Client: The target is a DUF6883 domain-containing protein from Dolichospermum.

Target sequence: YISVMTIPSNLVIQDAKITKYLLVYQPKSDKSGYLALAGYNLYNWEILKSDIIKAVEGSEIADVTPTGYGTQFTVKNQWHGPNGRLLRVITIWQQGQ

Starting minibinder: MLSKFSKEVQKRFSKKELELLDKWYEKFSKGELFSEKEYEEVEDFFSKNGVKDFDTALAVIDVFTSNKGYNGYLEPEQ

The predicted pose of the binder on its target:
Amino acid sequence: YISVMTIPSNLVIQDAKITKYLLVYQPKSDKSGYLALAGYNLYNWEILKSDIIKAVEGSEIADVTPTGYGTQFTVKNQWHGPNGRLLRVITIWQQGQ
Amino acid sequence: MLSKFSKEVQKRFSKKELELLDKWYEKFSKGELFSEKEYEEVEDFFSKNGVKDFDTALAVIDVFTSNKGYNGYLEPEQ
């Protein structure tokens, strides 16, 4: 066995991040089109929040980046969205103060 | 005015800096679009402490308002 670093269990993603950013069209770095391919939209945004947290909790950390505001952890996951399509994502988690 | 930022954040930044952070947080929270110039302003603000892109900077702003746990953002894996 090999002990690996896993993401801490106290993850937060604010509702506005999902409902006002991730699932809303952006002219630069748009996430909403990609998430829509897996069946996520503003109607079912709570499912997206739940799926992200469920996928990431306990996951192996892919990268650790110290910053002047705290440490950032990168996690890579894949799961099937509401329409059964495979979603492959990176999440980055900023350590709180 | 009730600050949405933690005591530690309020001590770390000047009043002018806190006003900028508040403006960006409110804009993001309302779902308003950032212009290219605003993207650069946000990135420049955070870059001096190792946070070099807009999505990562938003995660830091989220932490400034929450003070608990780890705050995240998402992007597609290539």
């Amino acid at each position: 066995y090999i002990s690996v670093m896993t993401i801490p269990s106290n993850l937060v993603i604010q509702d506005a991040k999902i409902t006002k950013y991730l699932l809303v069209y952006q002219p630069k770095s748009d996430k909403s089109g990609y998430l829509a391919l897996a069946g996520y939209n503003l109607y079912n945004w709570e499912i997206l929040k739940s799926d992200i947290i469920k996928a990431v909790e306990g996951s192996e950390i892919a990268d650790v980046t110290p910053t002047g505001y705290g440490t950032q952890f990168t996690v890579k996951n894949q799961w099937h969205g509401p329409n059964g399509r495979l979603l492959r994502v990176i999440t980055i988690w900023q350590q709180g103060q | 005015m009730l600050s949405k930022f933690s005591k530690e954040v309020q001590k770390r930044f000047s009043k002018k800096e806190l006003e900028l952070l508040d403006k960006w947080y409110e804009k993001f929270s309302k779902g308003e679009l950032f212009s290219e110039k605003e993207y650069e302003e946000v990135e420049d603000f955070f870059s001096k402490n190792g946070v070099k892109d807009f999505d990562t900077a938003l995660a830091v702003i989220d932490v400034f308002t929450s003070n608990k746990g780890y705050n995240g953002y998402l992007e597609p894996e290539q």

Consultant: Every structure and every shift in binding discussed here is a prediction, not a measurement.

Client: The first mutant is Thr65→Val, in the binder's fourth helix, where the threonine hydrogen-bonds to target Gln14. Is predicted binding tighter, looser or the same?

Consultant: About the same. Valine has no hydroxyl and makes no lasting contact, so that hydrogen bond seems dispensable. The starting design remains the template, the best design so far, on which each mutant is built.

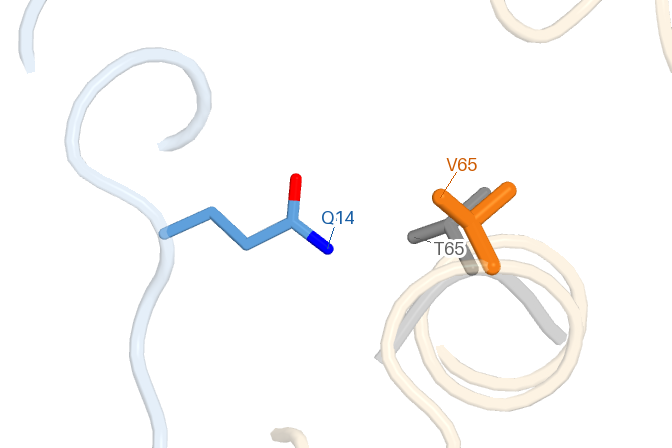
Thr65→Val beside target Gln14, with the old side chain gray, the new one orange and the target blue. Dashes in these pictures mark polar contacts in a single prediction; the discussion ignores those that don't recur across predictions.

Client: In Val51→Asn/Asp62→Gln, the loop valine rests against target Thr67 and Tyr69, while the helical aspartate touches target Gln14 and forms a salt bridge with Lys17. How does this stack up against the template?

Consultant: Far behind in predicted binding, and no reliable bound arrangement emerges. Losing a nonpolar contact or a charge pair could be responsible, but the two cannot be separated.

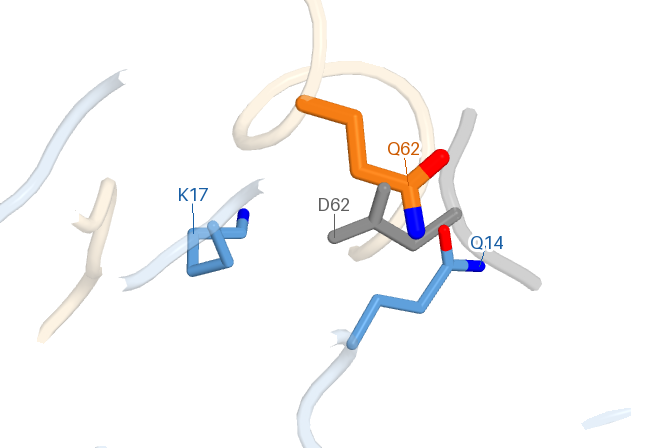
Asp62→Gln near target Gln14 and Lys17, with the mutant overlaid on the template's pose.

Client: Take Thr56→Ser/Tyr73→Gly. The threonine, in the fourth helix, touches target Gln72. The tyrosine, in the binder's strand, lies against target Ile92 and pairs with its backbone. Upgrade or downgrade?

Consultant: A predicted upgrade, and it becomes the template. Ser56 hydrogen-bonds to target Gln72 through both side chain and backbone, while Gly73 keeps the backbone pairing with target Ile92. The new bonds may help, or shedding the ring may let the strand settle; neither change can take the credit alone.

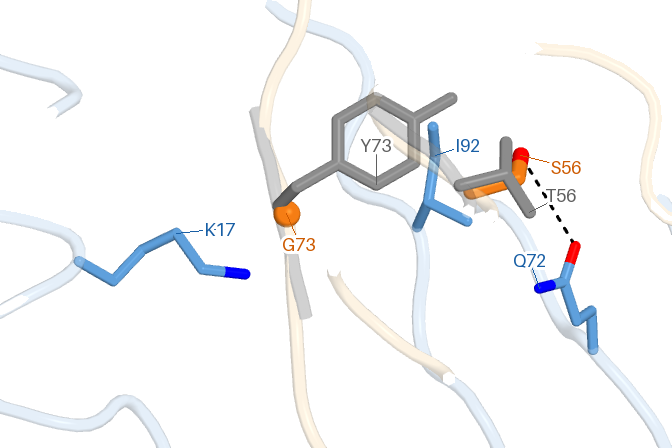
Thr56→Ser/Tyr73→Gly with target Lys17, Gln72 and Ile92.

Client: What is the verdict on Gly69→Ile? This glycine, in the loop before the strand, makes a backbone hydrogen bond with target Gly96.

Consultant: Tighter, as modelled, so this is the new template. Isoleucine nestles among target Pro8, Asn10, Leu11, Phe73, Trp93 and Gln95. Its backbone pairs with target Asn10 and Val12, as binder Tyr70 did in the starting design. It probably fills a largely hydrophobic pocket that glycine cannot, shifting how the chains line up.

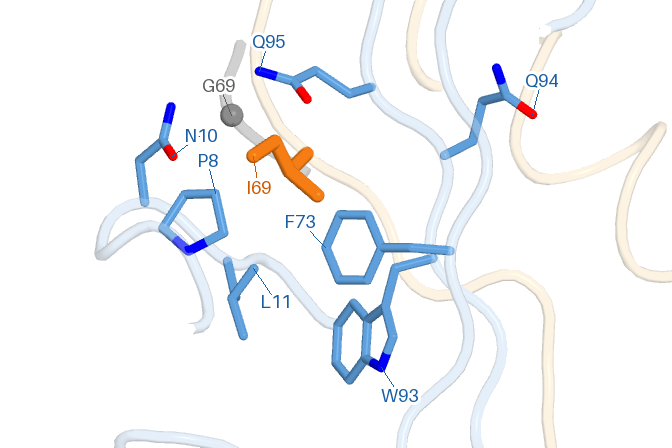
Gly69→Ile among target Pro8, Asn10, Leu11, Phe73, Trp93, Gln94 and Gln95.

Client: How does Leu33→Trp/Leu74→Phe compare? Loop residue Leu33 touches target Pro27. Strand residue Leu74 contacts target Leu35, Val89 and Thr91, and its backbone bonds to target Lys31.

Consultant: It is predicted to fall far behind. Tryptophan keeps target Pro27 and bonds to the backbone of Tyr25, and phenylalanine additionally reaches target Leu22 and Ile52. Elsewhere, binder Ser56 loses its bond to target Gln72, and binder Ile69 loses target Phe73. One or both rings may push the binder out of its fit.

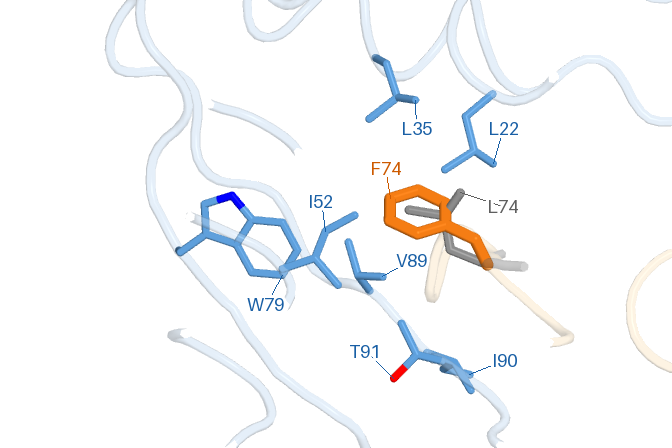
Leu74→Phe amid target residues including Leu22, Leu35, Ile52, Val89 and Thr91.

Client: Phe54→Asp/Val63→Ile alters the fourth helix, where the phenylalanine grazes target Tyr21 and the valine sits against target Gln94. Is that a step up or down?

Consultant: A long step down in the predictions, with no convincing complex. A new charge beside binder Asp55 might be unfavorable, or isoleucine might crowd the interface, but neither is tested alone.

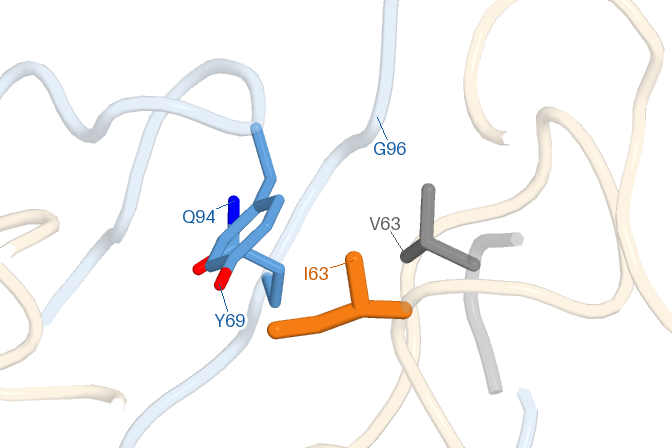
Val63→Ile with target Tyr69, Gln94 and Gly96.

Client: With Phe45→Ser/Ile69→Leu, the phenylalanine in the third helix only brushes target Tyr69, while the isoleucine occupies the pocket around target Leu11 and Phe73. Tighter or looser?

Consultant: Far looser by prediction, and the binder's placement is too uncertain to read contacts. Leucine branches differently and may suit the pocket less, or serine may weaken the binder's own helical core.

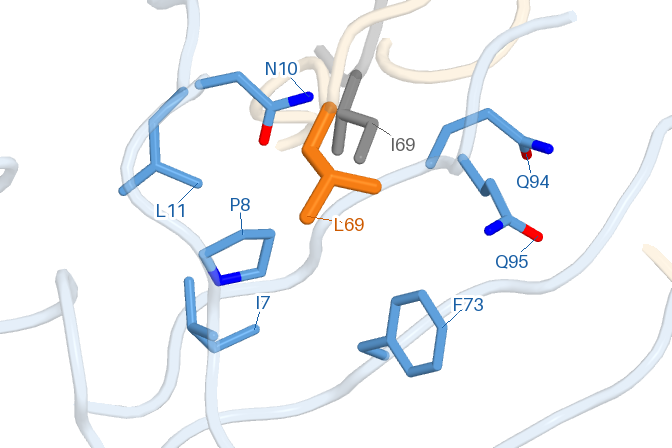
Ile69→Leu with target residues including Pro8, Asn10, Leu11, Phe73 and Gln95.

Client: Where does Lys30→Gly/Phe64→Val stand? The lysine, in the second helix, scarcely reaches target Lys20. The phenylalanine, in the fourth, leans on target Tyr69.

Consultant: Far behind the template in computed binding, again without a dependable pose. Glycine and valine both favor helices less, and valine gives up an aromatic contact, so either change could contribute.

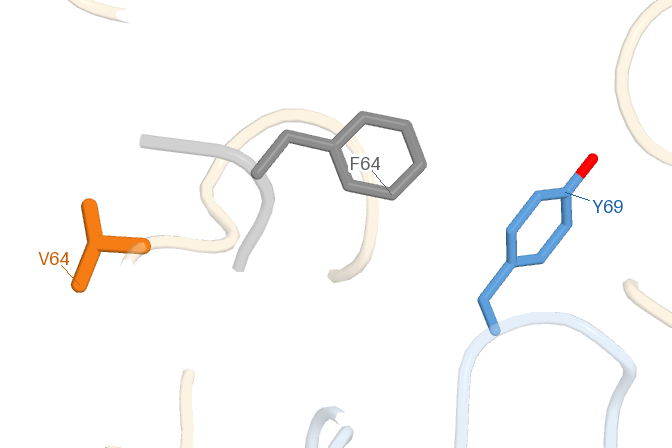
Phe64→Val beside target Tyr69, with the mutant superimposed on the template's pose.

Client: Is Val63→Tyr alone an upgrade or a downgrade? That is the helical valine against target Gln94.

Consultant: A large predicted downgrade. Tyrosine keeps target Gln94 and adds Gly96, and other contacts appear elsewhere, so the contacts don't explain it. The isoleucine mutant also fares badly, which hints at limited room here, though it carries a second change.

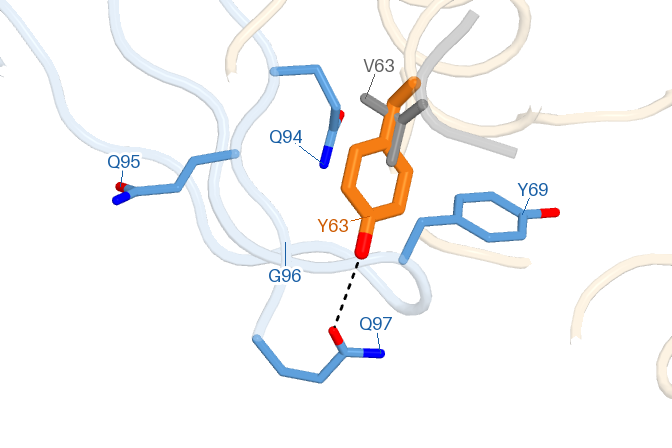
Val63→Tyr with target Tyr69, Gln94, Gln95, Gly96 and Gln97.

Client: Give me a verdict on Asn71→Phe. This strand asparagine touches target Ile13 and Trp93, bonds to the backbone of target Ile92, and pairs its own backbone with target Val12.

Consultant: Tighter in the model, and it is carried forward as the template. Phenylalanine keeps the backbone pairing and contacts target Ile13, Lys17, Leu22, Ile52, Thr91 and Trp93. Burying a ring in this mostly nonpolar hollow probably outweighs the lost side-chain hydrogen bond.

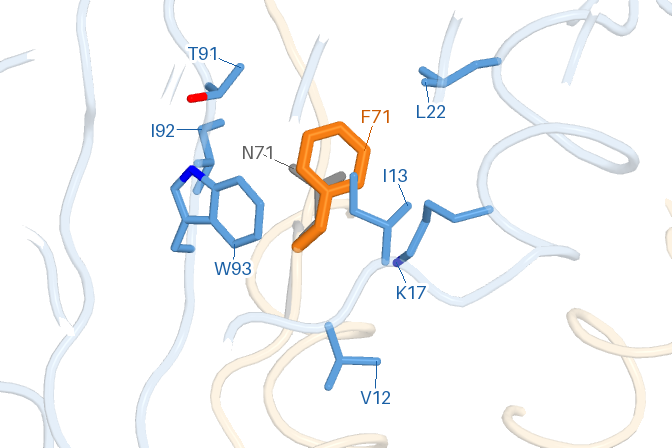
Asn71→Phe among target Val12, Ile13, Lys17, Leu22, Thr91, Ile92 and Trp93.

Client: How does Tyr39→Arg measure up? The tyrosine, in the third helix, lies against target Lys28.

Consultant: Roughly level in predicted binding, so the template stays. Arginine hydrogen-bonds to target Tyr21, Gln26 and the backbone of Lys28. Such bonds compete with water, and may only repay the lost packing.

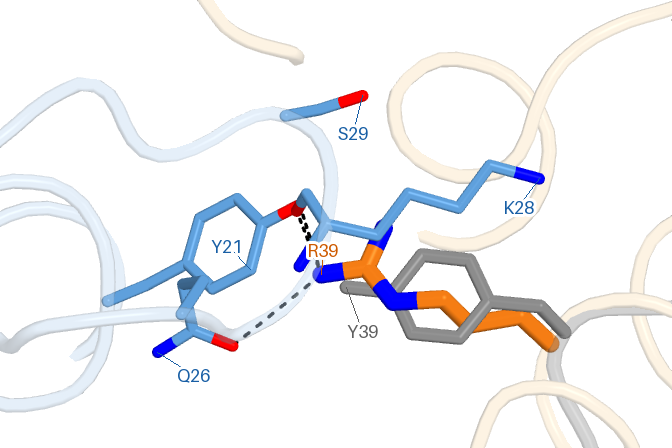
Tyr39→Arg with target Tyr21, Gln26, Lys28 and Ser29.

Client: Lys68→Gly removes a loop side chain that rests on target Val12. Upgrade or downgrade?

Consultant: Neither; it is a predicted sideways move and is not kept. Glycine only skims target Asn10, Gln94, Gln95 and Gly96, which suggests the lysine's contact contributes little.

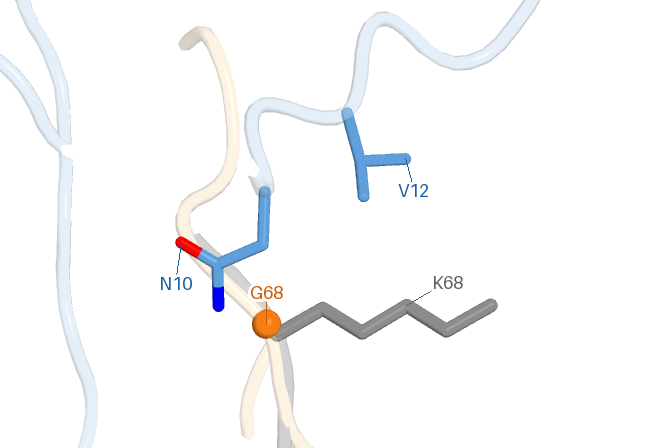
Lys68→Gly beside target Asn10 and Val12.

Client: Ile69→Phe replaces the loop residue surrounded by target Pro8, Asn10, Leu11, Phe73, Trp93 and Gln95. Tighter, looser or the same?

Consultant: Much looser, as computed. The ring stays at the pocket but loses target Asn10 and Trp93, along with the backbone bond to Asn10. The pocket appears to select for shape as well as hydrophobicity.

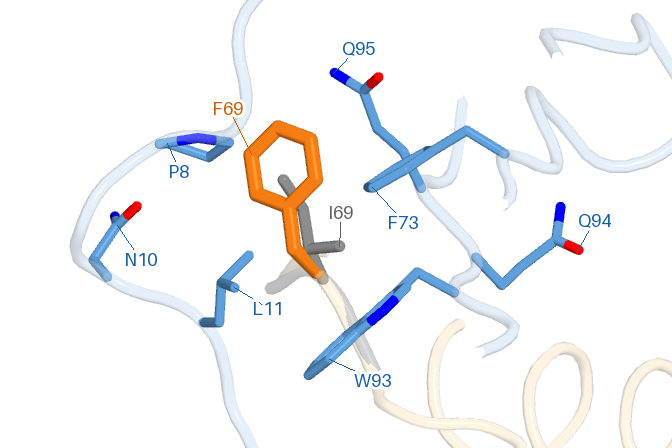
Ile69→Phe among target Pro8, Asn10, Leu11, Phe73, Trp93, Gln94 and Gln95.

Client: How does Asn49→Tyr fare against the template? This loop asparagine touches target Gly68 and Tyr69, pairing backbones with the former and hydrogen-bonding to the latter.

Consultant: It trails far behind in the predictions. The backbone pairing and the packing against target Tyr69 survive, but the hydrogen bond to Tyr69 and the packing against Gly68 go. A compact amide probably fits this target loop better than a bulky ring.

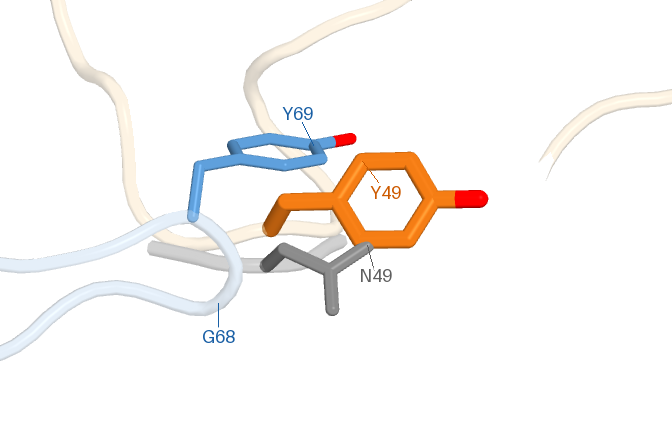
Asn49→Tyr beside target Gly68 and Tyr69.

Client: Leu33→Ala shortens the loop leucine that touches target Pro27. A step up or down?

Consultant: A steep predicted step down. Alanine holds no steady contact, and binder Glu77 loses its packing against target Ile90. The leucine may cover the proline, support its own loop, or both.

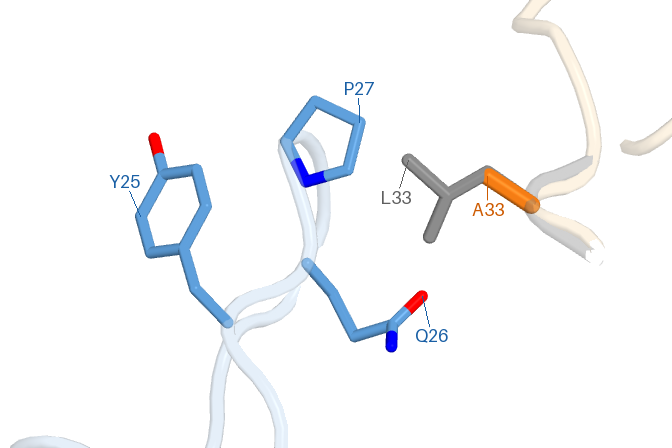
Leu33→Ala near target Tyr25, Gln26 and Pro27.

Client: What is your verdict on Tyr39→Arg/Phe71→Met? The tyrosine contacts target Lys28, and the phenylalanine fills the hollow around target Ile13, Leu22 and Trp93.

Consultant: Expected binding is about the same, so the template holds. Arginine bonds to target Gln26, while methionine keeps the backbone pairing and touches target Ile13, Ile52 and Trp93. Since the arginine alone is neutral, methionine seems an adequate hydrophobic substitute. Binder Leu33 also loses target Pro27 here, so that contact alone is unlikely to explain the alanine result.

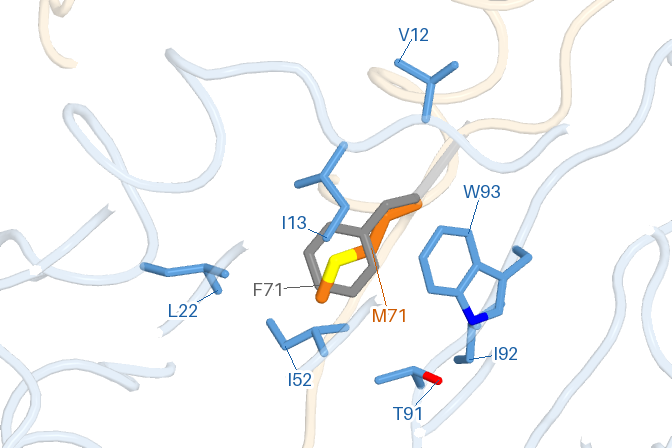
Phe71→Met amid target residues including Val12, Ile13, Leu22, Ile52 and Trp93.

Client: Does Gly31→Met come out ahead or behind? This loop glycine makes only glancing contact with target Lys20.

Consultant: Far behind, as modelled. Methionine finds no stable partner, and binder Leu33 slips off target Pro27, which explains little. Perhaps the loop needs a backbone bend that glycine adopts most easily.

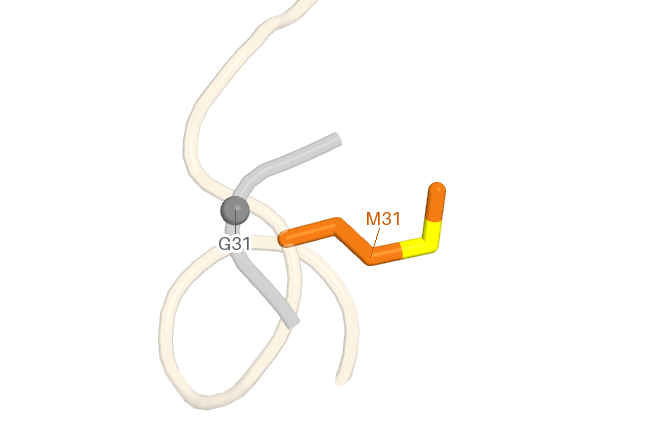
Gly31→Met, with the template overlaid on the mutant's pose and no target residue near enough to draw.

Client: Glu77→Leu lies just past the strand. The glutamate touches target Lys76, Arg88 and Ile90, with a salt bridge to Lys76 and backbone pairing to Arg88. Upgrade or downgrade?

Consultant: Neither, by prediction, and the template is unchanged. Leucine keeps the packing and backbone pairing and adds target Val89, which may offset the lost salt bridge.

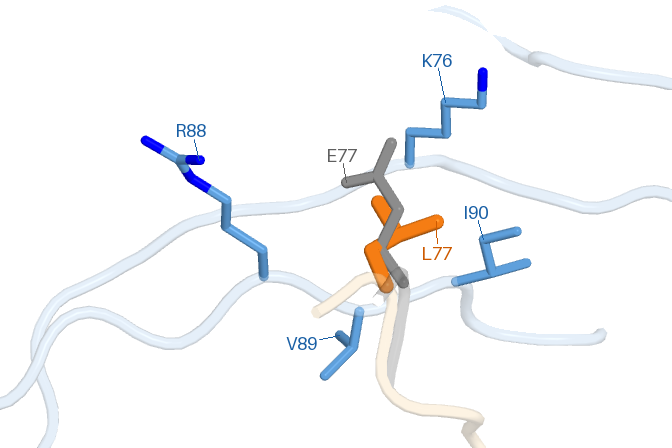
Glu77→Leu with target Lys76, Arg88, Val89 and Ile90.

Client: Which design is best overall?

Consultant: The one carrying Thr56→Ser/Gly69→Ile/Asn71→Phe/Tyr73→Gly. It is predicted to bind far better than the start, with a confidently modelled interface.

Its sequence: MLSKFSKEVQKRFSKKELELLDKWYEKFSKGELFSEKEYEEVEDFFSKNGVKDFDSALAVIDVFTSNKIYFGGLEPEQ

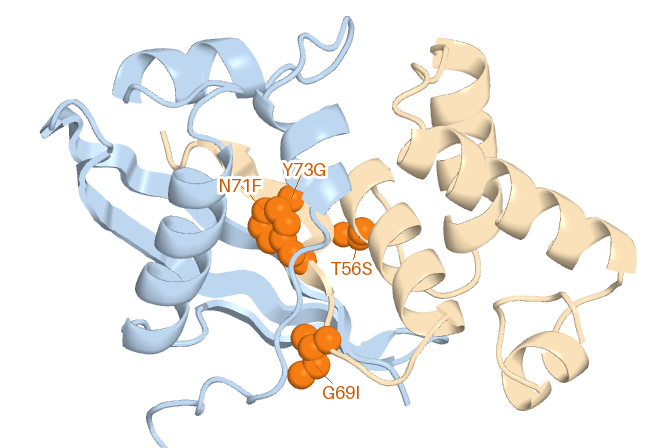
The whole final complex, with the target pale blue, the binder pale orange and side chains that differ from the start as orange spheres.

Client: So what does this target want from a binder?

Consultant: The predictions favor an extended segment that pairs its backbone with target Asn10, Val12, Arg88, Ile90, Ile92 and Gln94 while filling nearby hydrophobic pockets. On the binder, that means isoleucine at 69 and phenylalanine or methionine at 71, with Leu74 further along. They also favor keeping target Tyr69 enclosed by binder Arg12, Phe46, Asn49, Val51, Val60 and Phe64, with the small amide at 49 supplying a hydrogen bond. Binder Asp55, Ser56 and Asp62 provide polar partners for target Tyr21, Gln72 and Gln14, respectively.

Binder positions 39, 65, 68 and 77 tolerate the substitutions tried. The predictions argue against aromatic rings at 49, 63 and 69, a long side chain in place of Gly31, and trimming Leu33 to alanine. Added bulk appears to pay only where the target has a pocket of matching shape.